User: The target is tropinesterase from Xanthobacteraceae: MVPPTTDVIDTPAGAIECLRVAGGADPARGSFILLHGIQGTAASWSAVAARLGGERVILMPNLRGRGRSLSPPSPEAYTLAHFAADLHAVIEAAPAPVTLVGWSMGVLVALSYLSRHDPARLDGLVLASGTACAGTEAVWFHSDSHEGLAEEARLRAERLALSAYATPVAVAGAWQSVRNADLSAALAGIVLPTLVLHGAEDDQCPLAHGRRIAEGIPGARLDVWPGAGHNLMAQDPERFAQALLRLYAAARGDMLAATQ

The starting nanobody, numbered sequentially along its chain: EVQLVESGGGVVQPGGSLRLSCAASGFTISDYAMYWYRQAAGIERELIASILTDGSTLYVDSVKGRFTISRDNSENTMYLQMNSLRAEDTGLYYCAAKNRFRYPLPMYWGQGTLVTVSS

This is the structural model for those sequences.
């Protein structure tokens, strides 16, 4: 497996660092874009990316406030709309067609993108361990202030022994945006081939949230992982990678005759 | 055997109202996500309204505020109340049901009921 290299993608707001694994000889095969969660970075995808093979380009952006990407000082610059605008620049730079993969907060970033932008460059959607509306059932942080959220995020990253993680201000802004978001209405307009992955024991986004997403997108499939929690990429990176490859193969028609 | 039977289509003037019904047999509708699709002549079917297993409803922008999806579990029937109808609402209306199981099975479809909005 060739190690990832680093790209920098310029946006109107600043630079986005993107880890890239090279694809095969045919650029028309396009790319996977893998979106990390609220505290994570592109590094969350390392094990899955290692298993996706060499056919497609793999892009793993560090959303703002992560890695060497732009890091505004104010929490108000870390909303889902801001993340969706950064993602738009990544999608426009990526070899098309793009399979867009969101994990945790990355699901809301993908849905925010789809509510705002033309999906013409996308060939599929994977929504893992996510929600369209956190409401009161998906509570990731408990503090009421930006300062308290920043401290809670720091302590959580230490407790989890994260080697790379978002700045505390980025987490504080992102949680306020996520907590107030309801993207359920965006689901009805999604016509992309869609796979929803969810652990039955997910204590961050209840399984019912994954079920609502899969039902709200009529063409979506739901794959429930018994005994799995929130971080499916860490728990079974091989199974996760195979799910992505099967969706890609189905979008190309490679498996259509076998399922009829 | 799952069956879905639409009724209530007809001819109505612009600004008028119709109520479509989708009677289901062979399954309990509250266990399934249920949908209304619309197909105008020469165009692919488009989703217009959904009612999910938890009772949540979703609408596309073109019908939001004018159409209401609902169900009556005692009658095993889903409805679409269509108000403020416009000429562009003319088309064949289908109900559909999505299997609740983990792996996709074919969506179940009704035969459709025709709605014509004309003066």
């Amino acid at each position: 497996m060739v190690p990832p290299t680093t790209d920098v993608i310029d946006t109107p707001a600043g630079a986005i660092e993107c880890l890239r694994v090279a694809g095969g000889a045919d650029p028309a095969r396009g790319s996977f874009i893998l979106l990390h969660g609220i505290q994570g970075t592109a590094a969350s995808w390392s094990a899955v990316a290692a298993r996706l093979g060499g056919e497609r380009v793999i892009l793993m952006p560090n959303l703002r406030g992560r890695g060497r990407s732009l890091s505004p000082p104010s929490p108000e610059a870390y909303t889902l709309a801001h993340f969706a605008a950064d993602l738009h620049a990544v999608i426009e730079a990526a070899p098309a067609p793009v399979t867009l993969v969101g994990w945790s907060m990355g699901v809301l970033v993908a849905l925010s993108y789809l509510s705002r932008h033309d999906p013409a460059r996308l060939d599929g959607l994977v929504l893992a361990s996510g929600t369209a509306c956190a409401g009161t059932e998906a509570v990731w942080f408990h503090s009421d202030s930006h300062e308290g959220l920043a401290e809670e995020a720091r302590l959580r990253a230490e407790r989890l022994a994260l080697s790379a993680y978002a700045t505390p201000v980025a987490v504080a802004g992102a949680w306020q945006s996520v907590r107030n978001a309801d993207l359920s209405a965006a689901l009805a307009g999604i016509v992309l081939p869609t796979l929803v992955l969810h652990g039955a024991e997910d204590d961050q986004c209840p399984l019912a949230h994954g079920r609502r997403i899969a039902e709200g997108i009529p063409g979506a499939r739901l794959d429930v992982w018994p005994g799995a929690g929130h971080n499916l990429m860490a728990q079974d990176p091989e199974r996760f990678a195979q799910a992505l490859l099967r969706l890609y193969a189905a979008a190309r028609g490679d498996m259509l005759a076998a399922t009829q | 055997e799952v069956q879905l039977v639409e009724s209530g289509g007809g001819v109505v003037q612009p600004g008028g109202s119709l109520r479509l019904s989708c009677a289901a047999s062979g399954f309990t509708i509250s266990d399934y996500a249920m949908y209304w699709y619309r197909q105008a002549a020469g165009i692919e079917r488009e989703l217009i309204a959904s009612i999910l297993t938890d009772g949540s409803t979703l609408y596309v922008d073109s019908v939001k505020g004018r159409f209401t999806i609902s169900r009556d579990n005692s009658e095993n029937t889903m409805y679409l109340q269509m108000n403020s109808l416009r000429a562009e609402d003319t088309g064949l209306y289908y109900c559909a049901a999505k299997n609740r199981f983990r792996y996709p099975l074919p969506m179940y479809w009704g035969q459709g009921t025709l709605v014509t909005v004309s003066s």

Reply: All structures and binding effects here are a prediction model's plausible guesses, not measurements.

User: The binder's Arg102, in CDR3, has no steady target contact. Does the binder attach better after R102L?

Reply: No, it is predicted to attach about as before. Leucine finds no steady contact either, so the baseline stays.

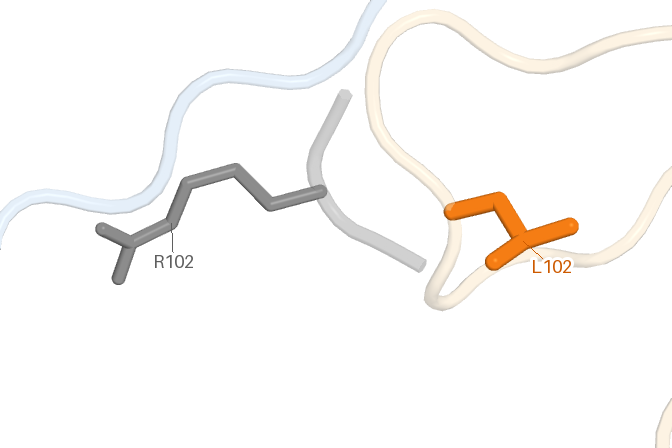
R102L, with the old side chain gray and the new orange; target residues, blue in close-ups, are too distant to appear. Only one of the repeated predictions is pictured each time, with dashes for its possible hydrogen bonds; the description keeps to bonds found in a majority of the models.

User: The binder's Ala33, in CDR1, rests against target Glu215. What does A33L do?

Reply: It greatly weakens predicted binding. No reliable pose emerges, probably because leucine needs more room than this spot offers.

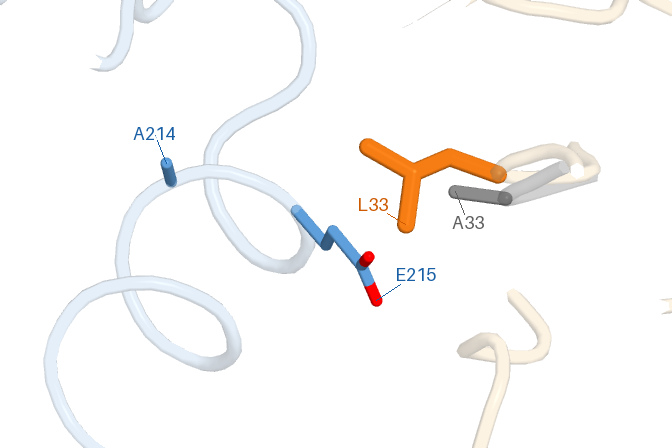
A33L laid onto the baseline pose, beside target Ala214 and Glu215.

User: The binder's Leu52, in CDR2, lies against target Glu215 and Gly216. Would I regret ordering L52G?

Reply: Probably; predicted binding gets far worse. The binder's placement becomes uncertain, likely because glycine removes a close fit against the target helix.

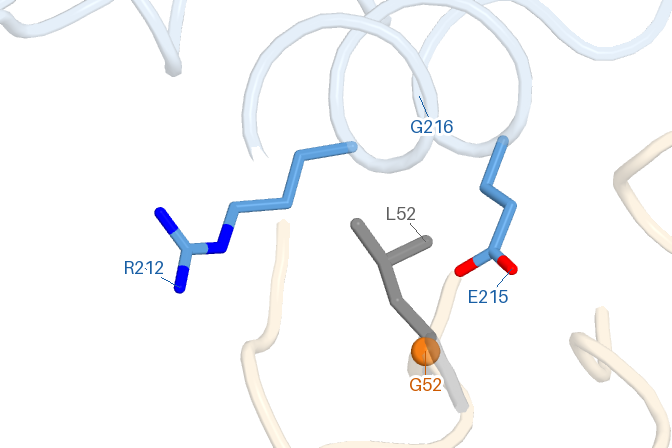
L52G laid onto the baseline pose, with target Arg212, Glu215 and Gly216.

User: In which direction does L52Q, at that same helix contact, push binding?

Reply: Sharply downward in the prediction, with no dependable pose. Glutamine has similar bulk, but its polar tip may suit this close packing poorly.

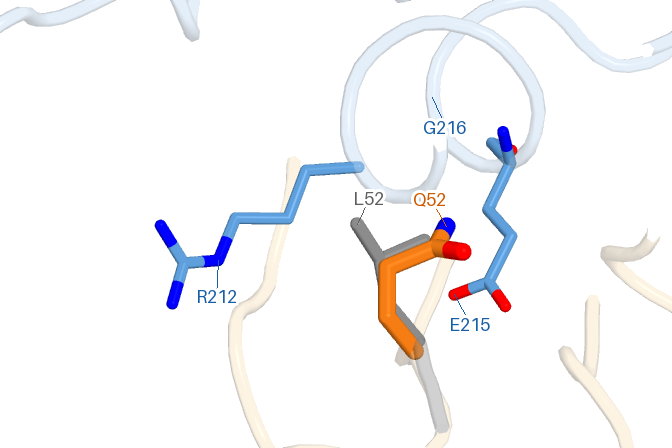
L52Q laid onto the baseline pose, with target Arg212, Glu215 and Gly216.

User: The binder's Leu58, in CDR2, touches target Ser184, Leu187 and Gly216. If the baseline acquires L58K, where does binding move?

Reply: Far downward, the model suggests. The pose is unresolved, perhaps because a charge is costly to bury against this largely nonpolar patch.

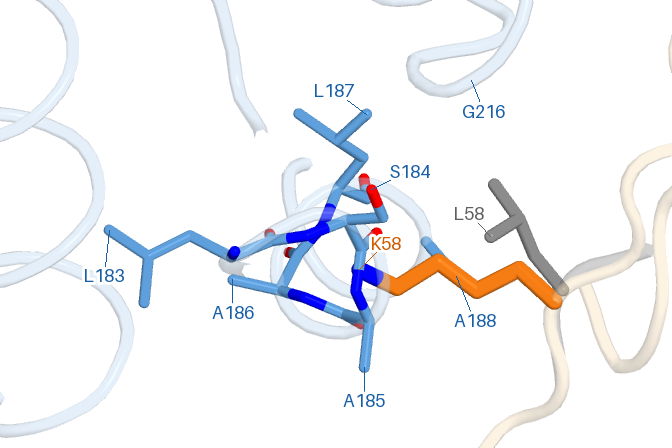
L58K laid onto the baseline pose, near target Ser184, Leu187, Ala188 and Gly216.

User: The binder's Leu52 meets the helix, while its CDR3 residues Arg102 and Pro104 lack steady contacts. Does it attach better with L52G, R102Y and P104E together?

Reply: No, it is predicted to attach far less well, with no clear placement. L52G alone does likewise, so it could account for the loss.

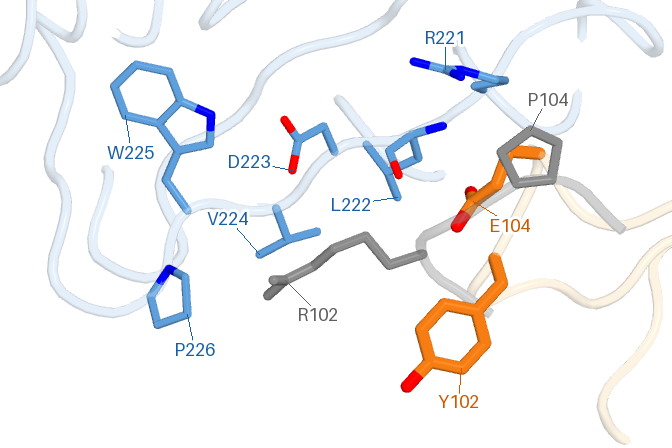
R102Y and P104E laid onto the baseline pose, with target Arg221 through Pro226.

User: The binder's Thr53, in CDR2, presses on target Glu215 and hydrogen-bonds to it through both backbone and side chain. What does T53Y do?

Reply: It weakens modelled binding severely, leaving no trustworthy pose. Tyrosine presumably crowds the site and holds its hydroxyl too far out to replace threonine's.

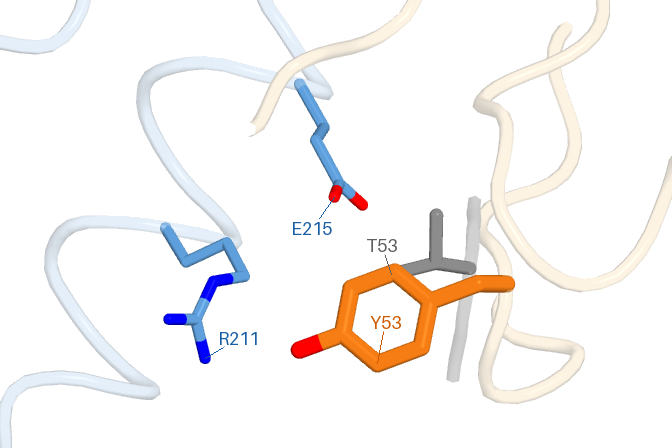
T53Y laid onto the baseline pose, with target Arg211 and Glu215.

User: The binder's Tyr35, in CDR1, hydrogen-bonds to the target's Glu215 backbone and leans on its Pro218. Is Y35I a swap I'd regret?

Reply: Probably; expected binding is much worse. The complex is uncertain, plausibly because isoleucine cannot supply that hydrogen bond.

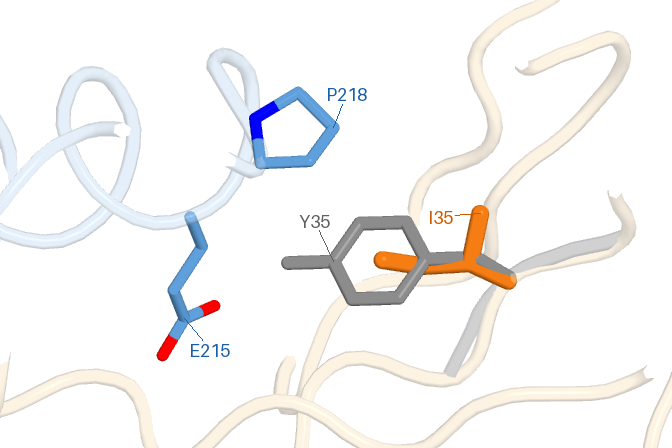
Y35I laid onto the baseline pose, with target Glu215 and Pro218.

User: Back at the binder's Leu52, against target Glu215 and Gly216, which way does L52S push binding?

Reply: Steeply downward, by prediction, with no settled pose. Small, polar serine probably cannot reproduce leucine's fit.

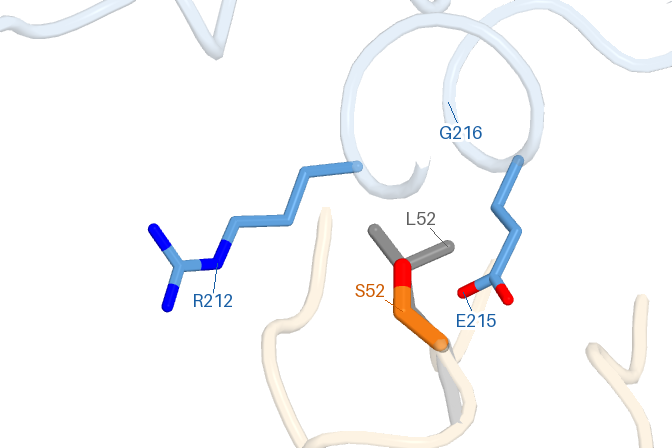
L52S laid onto the baseline pose, with target Arg212, Glu215 and Gly216.

User: Suppose that helix contact gets L52I instead. Where does binding move?

Reply: Far downward in the model, again without a reliable placement. Isoleucine matches leucine in size and oiliness but branches nearer the backbone, so shape itself seems to matter.

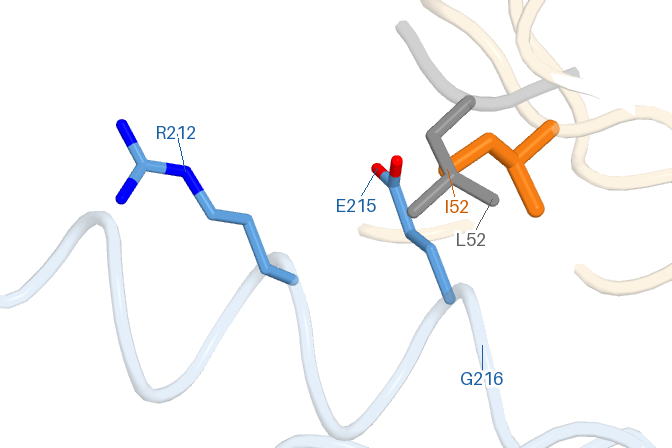
L52I, with target Arg212, Glu215 and Gly216.

User: Returning to the binder's Tyr35, on target Glu215 and Pro218, does Y35F improve attachment?

Reply: No, predicted attachment is far poorer, and the pose is doubtful. Phenylalanine keeps the ring and lacks only the hydroxyl, which points to the hydrogen bond as important.

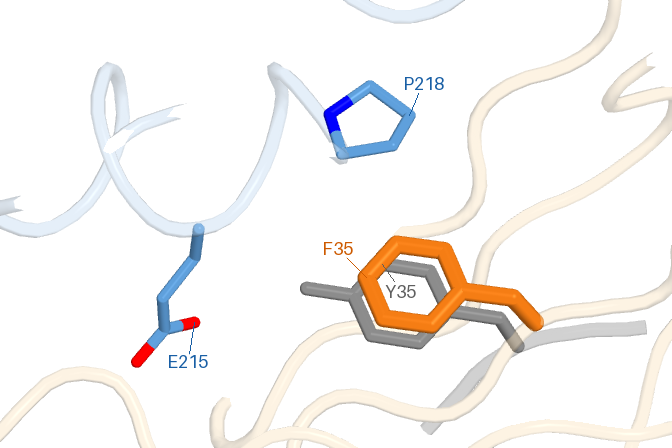
Y35F, with target Glu215 and Pro218.

User: The binder's Ser56, in CDR2, makes no lasting target contact. What does S56L do?

Reply: It greatly strengthens predicted binding. Leu56 lies against target Arg212, probably adding nonpolar contact along the arginine's carbon chain. This variant becomes the baseline.

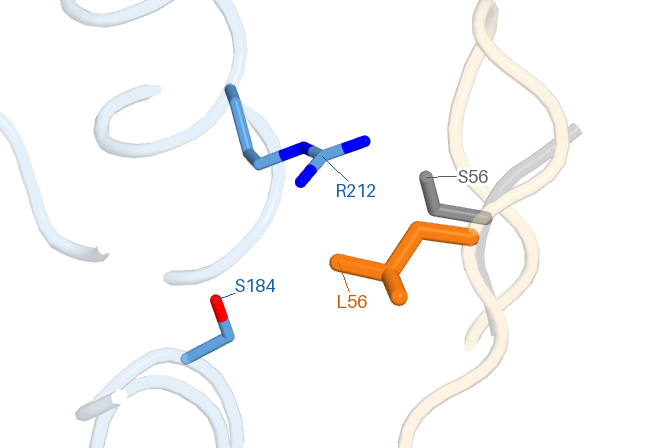
S56L, with target Ser184 and Arg212.

User: The binder's Leu56 touches target Arg212, and its Pro104 has no steady partner. Its Lys98, in CDR3, hydrogen-bonds to the target backbone at Ala214, Ile217, Pro218 and Ala220, and rests on that proline. Would I regret combining L56Y, K98R and P104Q?

Reply: Probably; computed binding gets much worse. Tyr56 still meets target Arg212 and Gln104 grazes target Arg221, but Arg98 keeps only the bonds to Ala214 and Ala220. The binder's Leu52 and Leu58 lose target Gly216, with Leu52 gaining Arg212. Arginine may fit the backbone oxygens less well than lysine's compact tip, though this trial isolates no single swap.

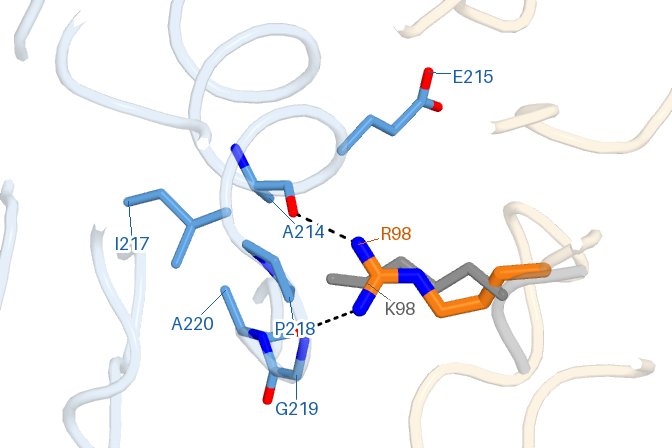
K98R, with target Ala214, Ile217, Pro218 and Ala220 among the residues drawn.

User: In CDR2, the binder's Asp54 forms a salt bridge with target Arg212, and its Tyr59 brushes target Ala188. Its Lys98 holds the target backbone. Which way do D54R, Y59F and K98R push binding?

Reply: Strongly downward in the prediction, with no credible pose. Arg54 could repel target Arg212, and K98R could disturb the backbone bonds, but their effects cannot be separated. The baseline still carries only S56L.

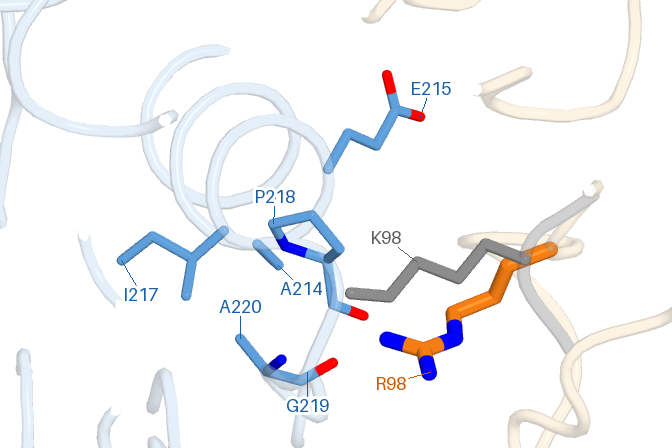
K98R laid onto the baseline pose, near target Ala214, Ile217, Pro218 and Ala220.

User: The binder's Arg100, in CDR3, sits near target Arg211 in the starting design but has no steady contact in the baseline. If it becomes alanine, R100A, where does binding move?

Reply: Upward, the model suggests. Ala100 nestles against target Leu222, the binder's Thr53 gains contact with target Arg211, and its Phe101 reaches target Leu207 and Arg211. Removing a bulky positive side chain probably lets the loop settle closer. R100A joins the baseline.

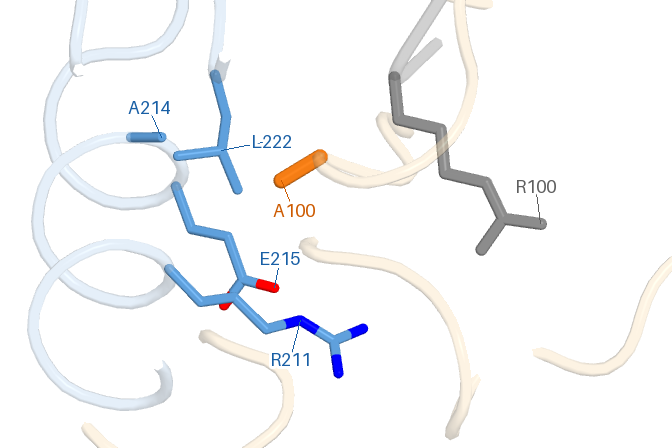
R100A, with the old binder laid onto the new pose beside target Arg211, Ala214, Glu215 and Leu222.

User: In CDR3, the binder's Phe101 now touches target Leu207, Arg211, Leu222 and Val224, while its Arg102 and Pro106 lack steady contacts. Does it attach better after F101E, R102E and P106R?

Reply: Yes, it is predicted to attach better. Glu101 forms a salt bridge with target Arg211 and still touches Leu222, Glu102 skims target Arg221, and Arg106 finds no steady partner. The binder's Ala100 gains contact with target Ala214 and a backbone-to-backbone hydrogen bond with Leu222. Its Leu105 reaches target Gly219, while its Thr53 loses Arg211. Better charge matching may explain the gain, but no swap can be credited alone. All three are kept.

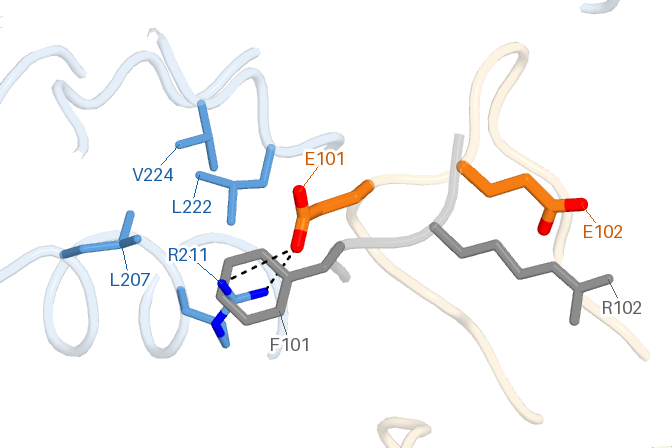
F101E and R102E, with target Leu207, Arg211, Leu222 and Val224.

User: Which design ranks highest overall?

Reply: The one carrying S56L, R100A, F101E, R102E and P106R, which has a confidently modelled interface and is predicted to bind far better than the start: EVQLVESGGGVVQPGGSLRLSCAASGFTISDYAMYWYRQAAGIERELIASILTDGLTLYVDSVKGRFTISRDNSENTMYLQMNSLRAEDTGLYYCAAKNAEEYPLRMYWGQGTLVTVSS

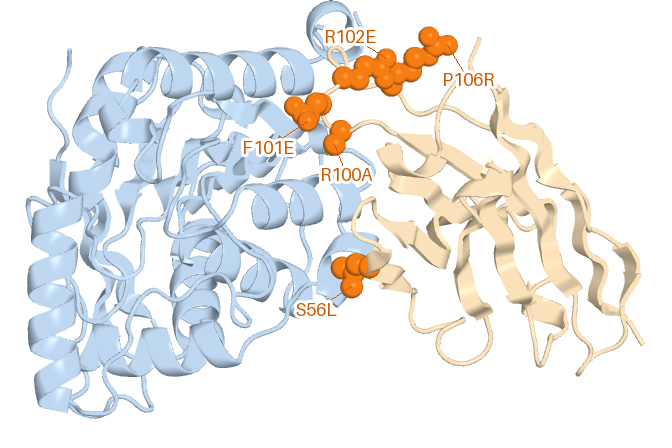
The final complex, with the target pale blue, the binder pale orange and the changed side chains as orange spheres.

User: What does this target want from a binder?

Reply: The predictions favor a close fit around the target's Arg212, Glu215 and Gly216 and the loop that follows. On the binder, that means a small Ala33, hydrogen-bonding hydroxyls on Tyr35 and Thr53, and leucines at 52, 56 and 58. They also favor a small Ala100 beside the target strand at Leu222.

Judging from combined swaps only, they favor the binder's Lys98 against the target's backbone oxygens, and its acidic Asp54 and Glu101 facing target Arg212 and Arg211.

They disfavor bulk at binder positions 33 and 53, losing the hydroxyl at 35, and replacing Leu52, even with isoleucine. Positive charge looks unwelcome at 58 and 100, and possibly at 54.